# Reshaping an antibody against a HicA toxin

The target is a HicA family toxin from a type II toxin-antitoxin system of Alphaproteobacteria, and the binder is an antibody Fv.

Target: MPSLKCSFGEFINIIRDHGFILLRHDSTSHQRWKRMDGGTVYYIDIACHTDSKNISTGTLRSMIRQSGLPKKLFRK

Starting design: VH: QITLKESGPTLVKPTQTLTLTCTVSGFSLTDYNVHWIRQPPGKALEWLGVIFANGNKYYNAAFMSRLTITKDNSKNQVVLTMNNMDPVDTATYYCARLDDDIGGFDYWGQGTLVTVSS VL: DIQMTQSPSSLSASVGDRVTITCKASQDILPELAWYQQKPGKAPKLLIYDATKRATGVPDRFSGSGYGTDFTFTISSLQPEDIATYFCQQDLILSTTFGQGTKLEIK

Predicted starting complex, target first:
Amino acid sequence: MPSLKCSFGEFINIIRDHGFILLRHDSTSHQRWKRMDGGTVYYIDIACHTDSKNISTGTLRSMIRQSGLPKKLFRK
Amino acid sequence: QITLKESGPTLVKPTQTLTLTCTVSGFSLTDYNVHWIRQPPGKALEWLGVIFANGNKYYNAAFMSRLTITKDNSKNQVVLTMNNMDPVDTATYYCARLDDDIGGFDYWGQGTLVTVSS
Amino acid sequence: DIQMTQSPSSLSASVGDRVTITCKASQDILPELAWYQQKPGKAPKLLIYDATKRATGVPDRFSGSGYGTDFTFTISSLQPEDIATYFCQQDLILSTTFGQGTKLEIK
């Protein structure tokens, strides 16, 4: 079965491929991403400095929910 | 002990604005997301929207033109505002917490029945 | 939107019976499905999450199965206190949706 598992770099690639645009990358390495879909604006805040690090399951589920994208895009 | 409790008017006239407050205890609104879900009498639950720990808010597309969800982290309150109420909006309104580790609504308020009639 | 269709809409069974309720999603939702119990006048209670996992404190007579579009909820031996309406819920996307419910009565 595919599992819900994603590094920060993989997450960023997926959201970029699905219409997210980086708005801001501040001095604390926080990133803010934005996507427009049918009148709804989705924001994701990412506070990671290491792209290769796997996102914890709970954090990953929360980030996917905030993205408005389906969880299946993040399963391997 | 984790609790959520909805409060507000139980009777609203058509066209008026509904304001409901969800008061939470046992967890911080800076750590958890709170959802609003309603249930018309004898019908399925309908998801209305969510306010995330970070303050981001999202609404069901069917209601987004007339919904607003806000919160005050220090008062442990999440507020639902729904404009232009109609008799079809008669329902029990719940606030609920979703546990991201399990992906389910593990804590619900008791619900408050809101009747919309002249 | 992802539509959730339950079957049957109502069910009458005897104490001790094995009860089975099905839920069909309009698209593949993987295991992202929960089951809830709702007694009259009460809020829903989470029973099953991730299609198969029992929530804390839920008796083991309650179980769930399925993956993809077809899901099953089972009560292995019906008890009098199980009179309720049972709902499925998809958790694949943020805009979550619920089944219309199955009303369970004891004969």

The site on the toxin is rich in positive charge, from R61, R65, K71 and K72 in helices and R75 in a loop. It also includes polar S62 and Q66, a strand from T40 to D45, and a loop from G68 to P70. Numbering runs sequentially along each chain, without a standard antibody scheme.

All structures and binding changes here are computed, not measured.

## Round 1: heavy-chain D100Q

Heavy-chain D100, in CDR-H3, rests against the toxin's G58 and S62 and forms a salt bridge with R65. What happens with a neutral glutamine?

Prediction: The variant ranks lower than the start and cannot be placed reliably on the toxin. Losing the negative charge near R65 is a likely cause.

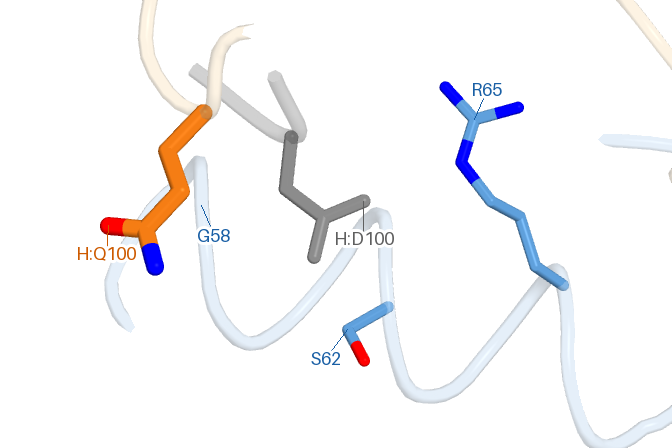
Heavy-chain D100Q laid onto the earlier pose, with the old side chain gray, the new one orange, and toxin G58, S62 and R65 blue. Each close-up shows one of several predicted models, with close polar atoms joined by dashes; only those that persist from model to model count as bonds in the text.

## Round 2: heavy-chain F52Y

Heavy-chain F52, in CDR-H2, lies against the toxin's R65 and Q66. What does adding a hydroxyl to its ring do?

Prediction: It is predicted to diminish binding. The complex is uncertain, but there may be little room for the extra polar group.

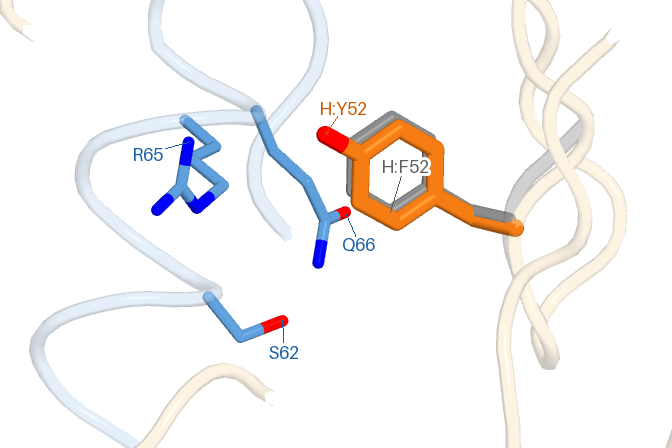
Heavy-chain F52Y beside toxin S62, R65 and Q66.

## Round 3: light-chain E32A

Light-chain E32, in CDR-L1, forms salt bridges with the toxin's K71 and R75. How does alanine compare?

Prediction: This design is predicted to bind worse, with no clear docking position. Alanine offers neither basic residue a charged partner, which probably explains the drop.

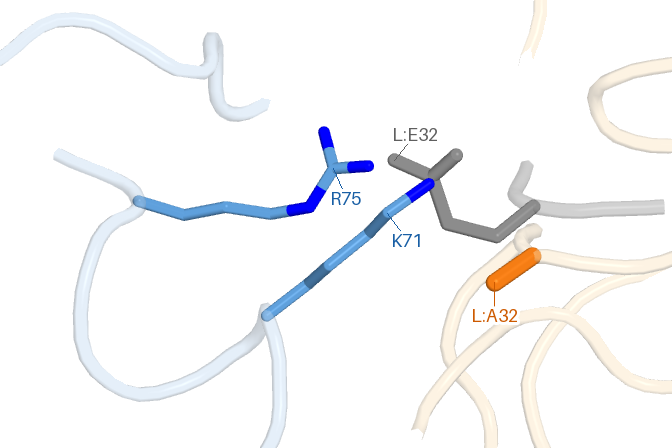
Light-chain E32A with toxin K71 and R75.

## Round 4: heavy-chain F52N and D100H, light-chain L94W

Heavy-chain F52 and D100 both meet the toxin's R65, while light-chain L94, in CDR-L3, grazes Y42 and R65. What if they become asparagine, histidine and tryptophan?

Prediction: The combination ranks lower, and its placement is unreliable. Removing a ring and a charge near R65 could hurt, as could the added bulk, but the effects cannot be separated.

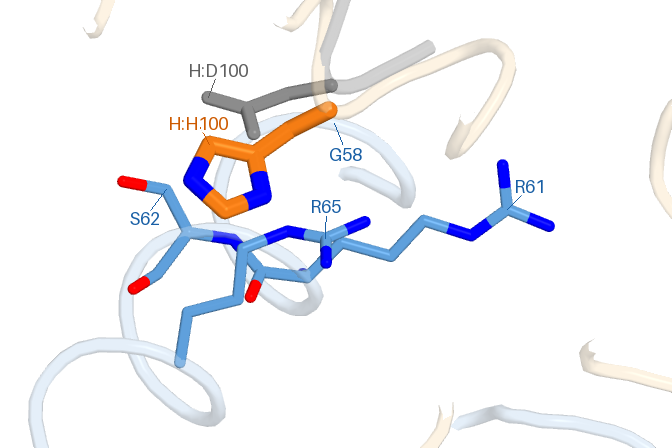
Heavy-chain D100H laid onto the earlier pose, with toxin G58, R61, S62 and R65.

## Round 5: light-chain E32Q

Light-chain E32 pairs with the toxin's K71 and R75. How does glutamine, similar in shape but uncharged, fare there?

Prediction: The replacement is predicted to diminish binding and leaves the complex poorly defined. Together with alanine, it suggests that the charge is what matters.

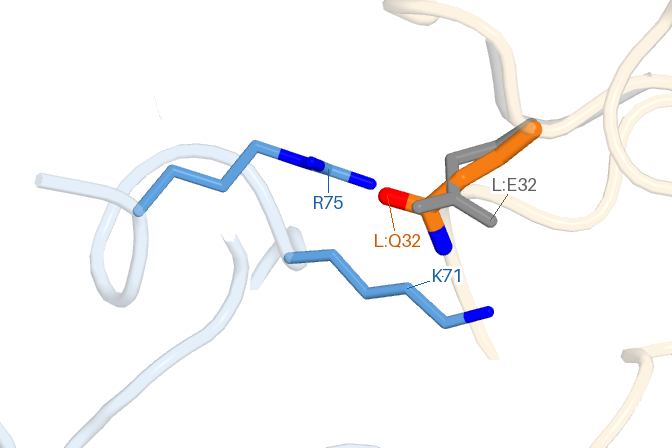
Light-chain E32Q laid onto the earlier pose, near toxin K71 and R75.

## Round 6: heavy-chain N56Y and I102Y, light-chain L30D

Heavy-chain N56 (CDR-H2) hydrogen-bonds to the toxin's Q66, heavy-chain I102 (CDR-H3) brushes R61, and light-chain L30 (CDR-L1) leans on K72 and R75. What do two tyrosines and an aspartate bring?

Prediction: The variant is predicted to bind worse. Crowding by the rings is possible, but there is no dependable structure to show it.

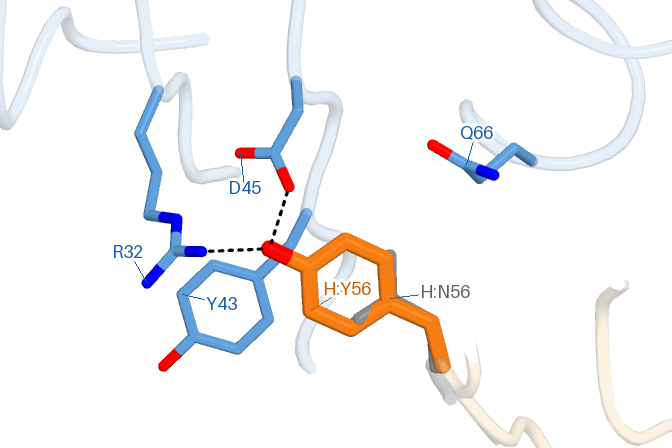
Heavy-chain N56Y among toxin R32, Y43, D45 and Q66.

## Round 7: heavy-chain Y58V

Heavy-chain Y58, in CDR-H2, sits against the toxin's T40 and Y42 and hydrogen-bonds to the backbone of Y43 and Q66. What happens with a small, nonpolar valine?

Prediction: The variant ranks far higher and replaces the start as the best design so far. Valine keeps the T40 and Y42 contacts without the hydrogen bonds. Heavy-chain N56 now meets the toxin's Y43 and light-chain L92 meets K72, while some contacts disappear, including the bond from heavy-chain N54 to Q66. A smaller side chain may let the loop settle more comfortably against the strand.

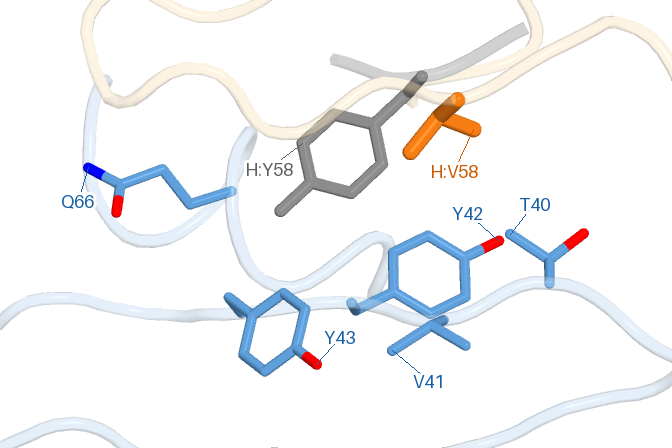
Heavy-chain Y58V with toxin T40, V41, Y42, Y43 and Q66.

## Round 8: heavy-chain N56L

Heavy-chain N56 now touches the toxin's Y43 and hydrogen-bonds to the backbone of V41. How does leucine compare?

Prediction: It is predicted to bind far worse. Leucine still touches Y43, but its side chain cannot hydrogen-bond. Heavy-chain N54 also loses a bond to the toxin's D45, and heavy-chain V58 loses touch with T40. The strand seems to need a polar partner here.

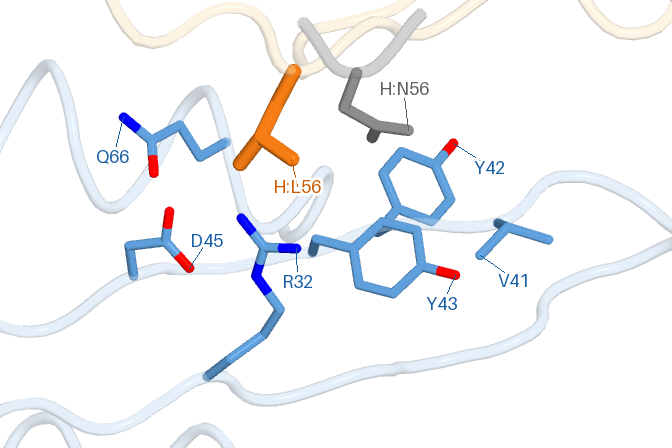
Heavy-chain N56L with toxin R32, V41, Y42, Y43, D45 and Q66.

## Round 9: heavy-chain I102Q

Heavy-chain I102 makes only glancing contact with the toxin's R61. What does a polar glutamine do?

Prediction: The ranking is about the same, and isoleucine stays. Glutamine is just as peripheral, which may explain the indifference, although light-chain K53 comes close to the like-charged R61.

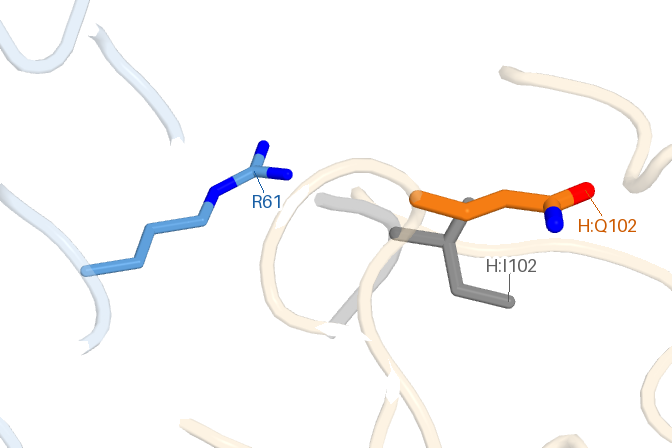
Heavy-chain I102Q beside toxin R61.

## Round 10: heavy-chain V58L, L98E and D101T

Heavy-chain V58 contacts the toxin's T40 and Y42. In CDR-H3, heavy-chain L98 lies against R65, and heavy-chain D101 bonds to R61 through its own backbone. What if they become leucine, glutamate and threonine?

Prediction: Together they are predicted to boost binding, and all three carry forward. Leucine meets Y42 and Q66, glutamate adds a salt bridge to R65, and threonine keeps the backbone bond. Heavy-chain N33, N54 and N56 gain hydrogen bonds to the toxin's S62, Q66 and D45, respectively, while a few other contacts lapse. The new charge pair is a plausible contributor, but no replacement is tested alone.

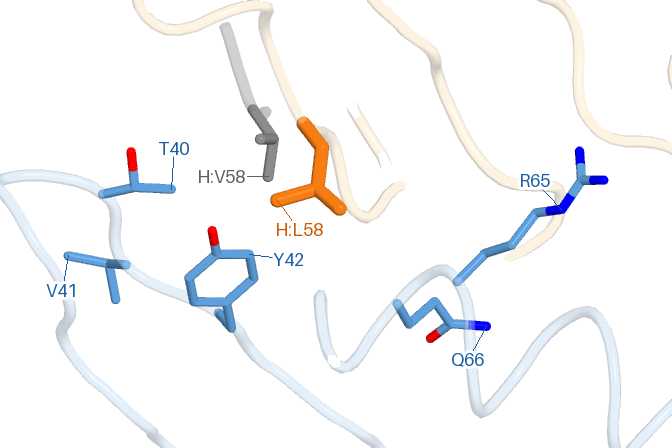
Heavy-chain V58L with toxin T40, V41, Y42, R65 and Q66.

## Round 11: heavy-chain G103A

The backbone of heavy-chain G103, in CDR-H3, hydrogen-bonds to the toxin's R65. What does an added methyl group do?

Prediction: The design ranks far lower than the best design so far. The bond is gone, and alanine only skims R61 and K71. The loop probably needs glycine's small size or flexibility to present its backbone to R65.

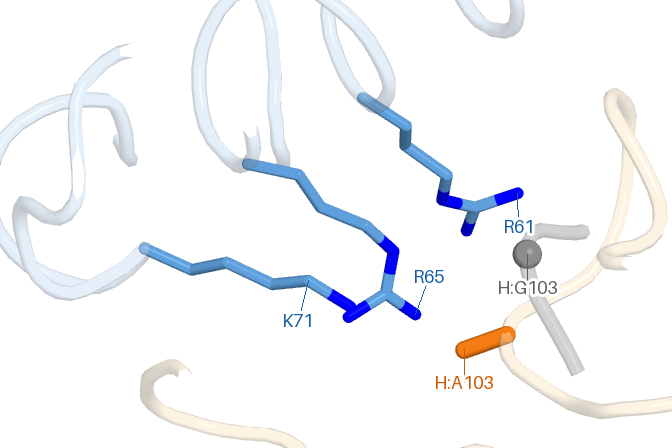
Heavy-chain G103A with toxin R61, R65 and K71.

## Round 12: heavy-chain N54P, light-chain D28K and L94F

Heavy-chain N54 (CDR-H2) bonds to the toxin's Q66, light-chain D28 (CDR-L1) grazes K72, and light-chain L94 rests on R65. How do proline, lysine and phenylalanine fare?

Prediction: The set is predicted to diminish binding. Proline loses the hydrogen bond, lysine finds no lasting partner, and phenylalanine meets the toxin's Y42 and G68. Heavy-chain N56 also lets go of D45, and light-chain I93 of G68 and L69. These losses may outweigh the new packing.

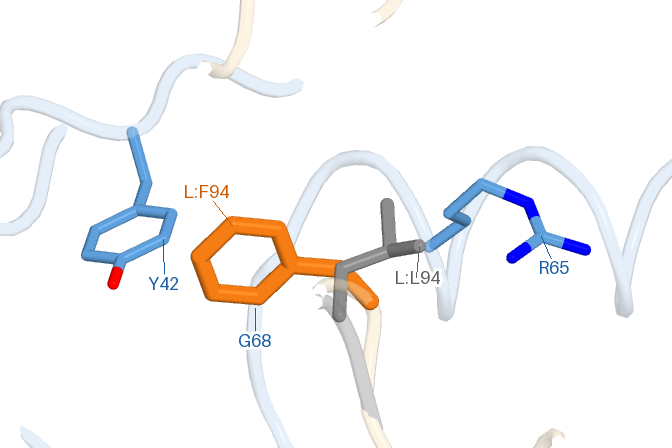
Light-chain L94F with toxin Y42, R65 and G68.

## Round 13: heavy-chain F52D

Heavy-chain F52 presses against the toxin's R65 and Q66. What if an acid faces that arginine instead?

Prediction: The variant is predicted to bind far worse, with no settled orientation. Since tyrosine also ranks lower, this spot seems to prefer a purely nonpolar ring, despite the nearby charge.

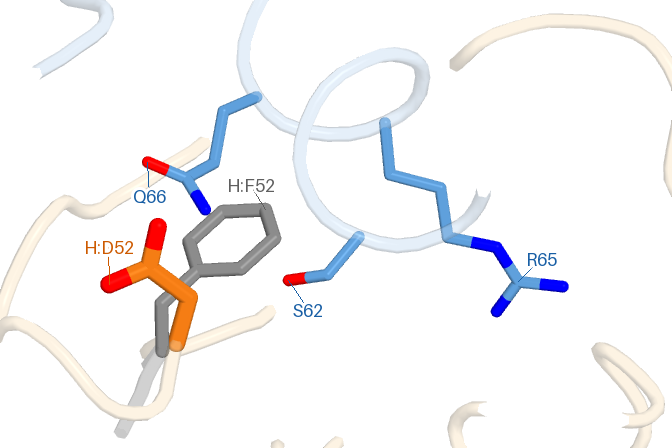
Heavy-chain F52D laid onto the earlier pose, with toxin S62, R65 and Q66.

## Round 14: heavy-chain T101S, light-chain L30F and D91G

The backbone of heavy-chain T101 bonds to the toxin's R61, light-chain L30 now touches M1, and light-chain D91 (CDR-L3) forms salt bridges with R65 and K71. What happens with serine, phenylalanine and glycine?

Prediction: This combination ranks far lower and yields no trustworthy complex. Losing the acid is a reasonable suspect, though the other replacements may contribute.

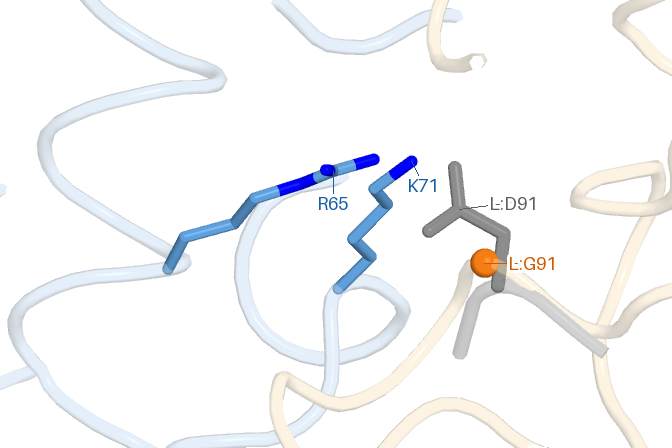
Light-chain D91G laid onto the earlier pose, with toxin R65 and K71.

## Round 15: heavy-chain N33D, light-chain L30V and E32K

Heavy-chain N33 (CDR-H1) bonds to the toxin's S62, light-chain L30 touches M1, and light-chain E32 pairs with K71 and R75. What do aspartate, valine and lysine do?

Prediction: They are predicted to diminish binding sharply, leaving the docking uncertain. Repulsion between the new lysine and the toxin's K71 and R75 would fit the earlier rounds, but is not isolated here.

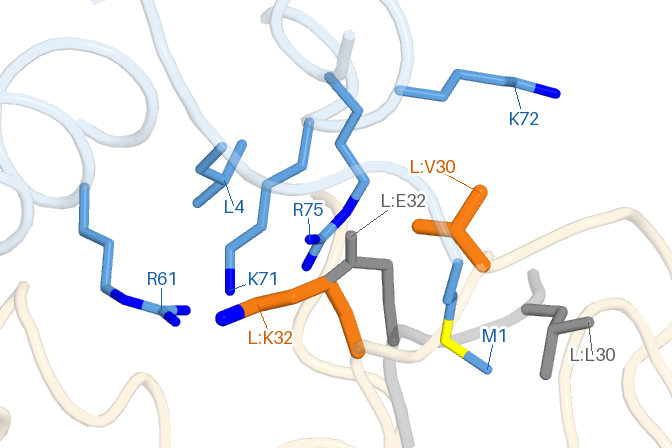
Light-chain E32K and L30V laid onto the earlier pose, with toxin M1, L4, R61, K71, K72 and R75.

## Round 16: light-chain D91L

Light-chain D91 pairs with the toxin's R65 and K71, and its backbone also bonds to K71. How does nonpolar leucine compare?

Prediction: Leucine ranks far lower, and the antibody cannot be positioned with confidence. Those positive charges probably need an acid between them.

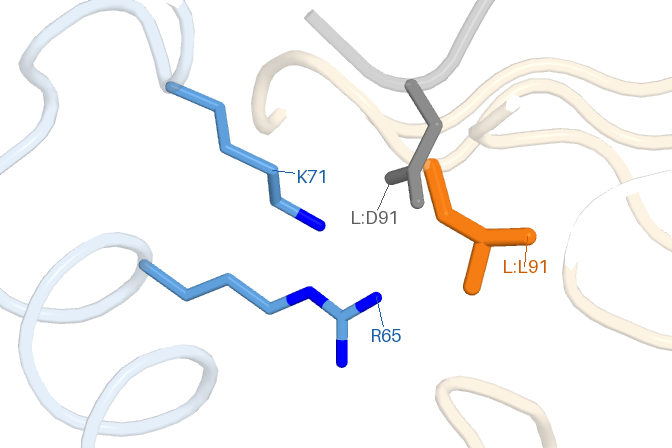
Light-chain D91L with toxin R65 and K71.

## Round 17: light-chain E32D

Light-chain E32 lies against the toxin's K71 and forms salt bridges with it and R75. What if the acid is one carbon shorter?

Prediction: The design is predicted to bind better, and the replacement is kept. Aspartate still touches K71 and pairs with R75, but loses the K71 salt bridge. Keeping the charge likely explains why it is tolerated, but the contacts do not explain the gain.

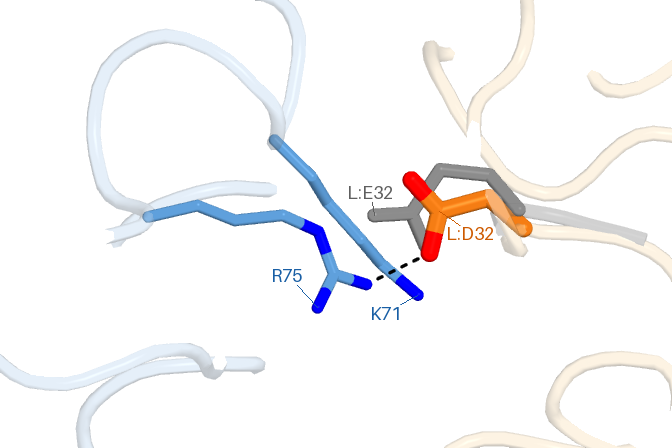
Light-chain E32D with toxin K71 and R75.

## The resulting design

The best design overall carries heavy-chain Y58L, L98E and D101T and light-chain E32D. It ranks far higher than the start, with a confidently predicted interface.

Final design: VH: QITLKESGPTLVKPTQTLTLTCTVSGFSLTDYNVHWIRQPPGKALEWLGVIFANGNKLYNAAFMSRLTITKDNSKNQVVLTMNNMDPVDTATYYCAREDDTIGGFDYWGQGTLVTVSS VL: DIQMTQSPSSLSASVGDRVTITCKASQDILPDLAWYQQKPGKAPKLLIYDATKRATGVPDRFSGSGYGTDFTFTISSLQPEDIATYFCQQDLILSTTFGQGTKLEIK

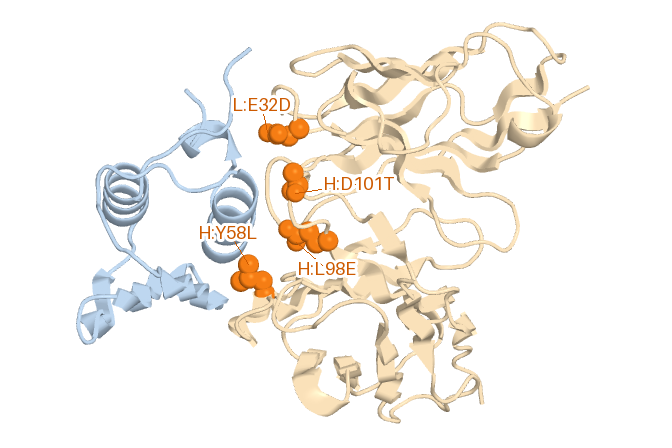
The whole final complex, with the toxin pale blue, the antibody pale orange, and side chains that differ from the start as orange spheres.

## What this toxin wants from a binder

The predictions favor well-placed acids facing the toxin's basic residues: light-chain D91 at R65 and K71, and a short aspartate at light-chain 32 for R75. Heavy-chain E98 at R65 and light-chain D50 at R61 fit the pattern, though neither is tested alone. Aspartate also outranks glutamine at heavy-chain 100, although it is not among the final design's main contacts.

Elsewhere, they favor phenylalanine at heavy-chain 52 against the toxin's R65 and Q66, a hydrogen-bonding asparagine at heavy-chain 56 along the strand, valine or leucine at heavy-chain 58 against Y42, and glycine at heavy-chain 103. Heavy-chain 102 appears more forgiving.

They disfavor removing the charge at light-chain 32 or 91, adding polarity at heavy-chain 52, making heavy-chain 56 nonpolar, keeping a bulky tyrosine at heavy-chain 58, and adding even a methyl group at heavy-chain 103.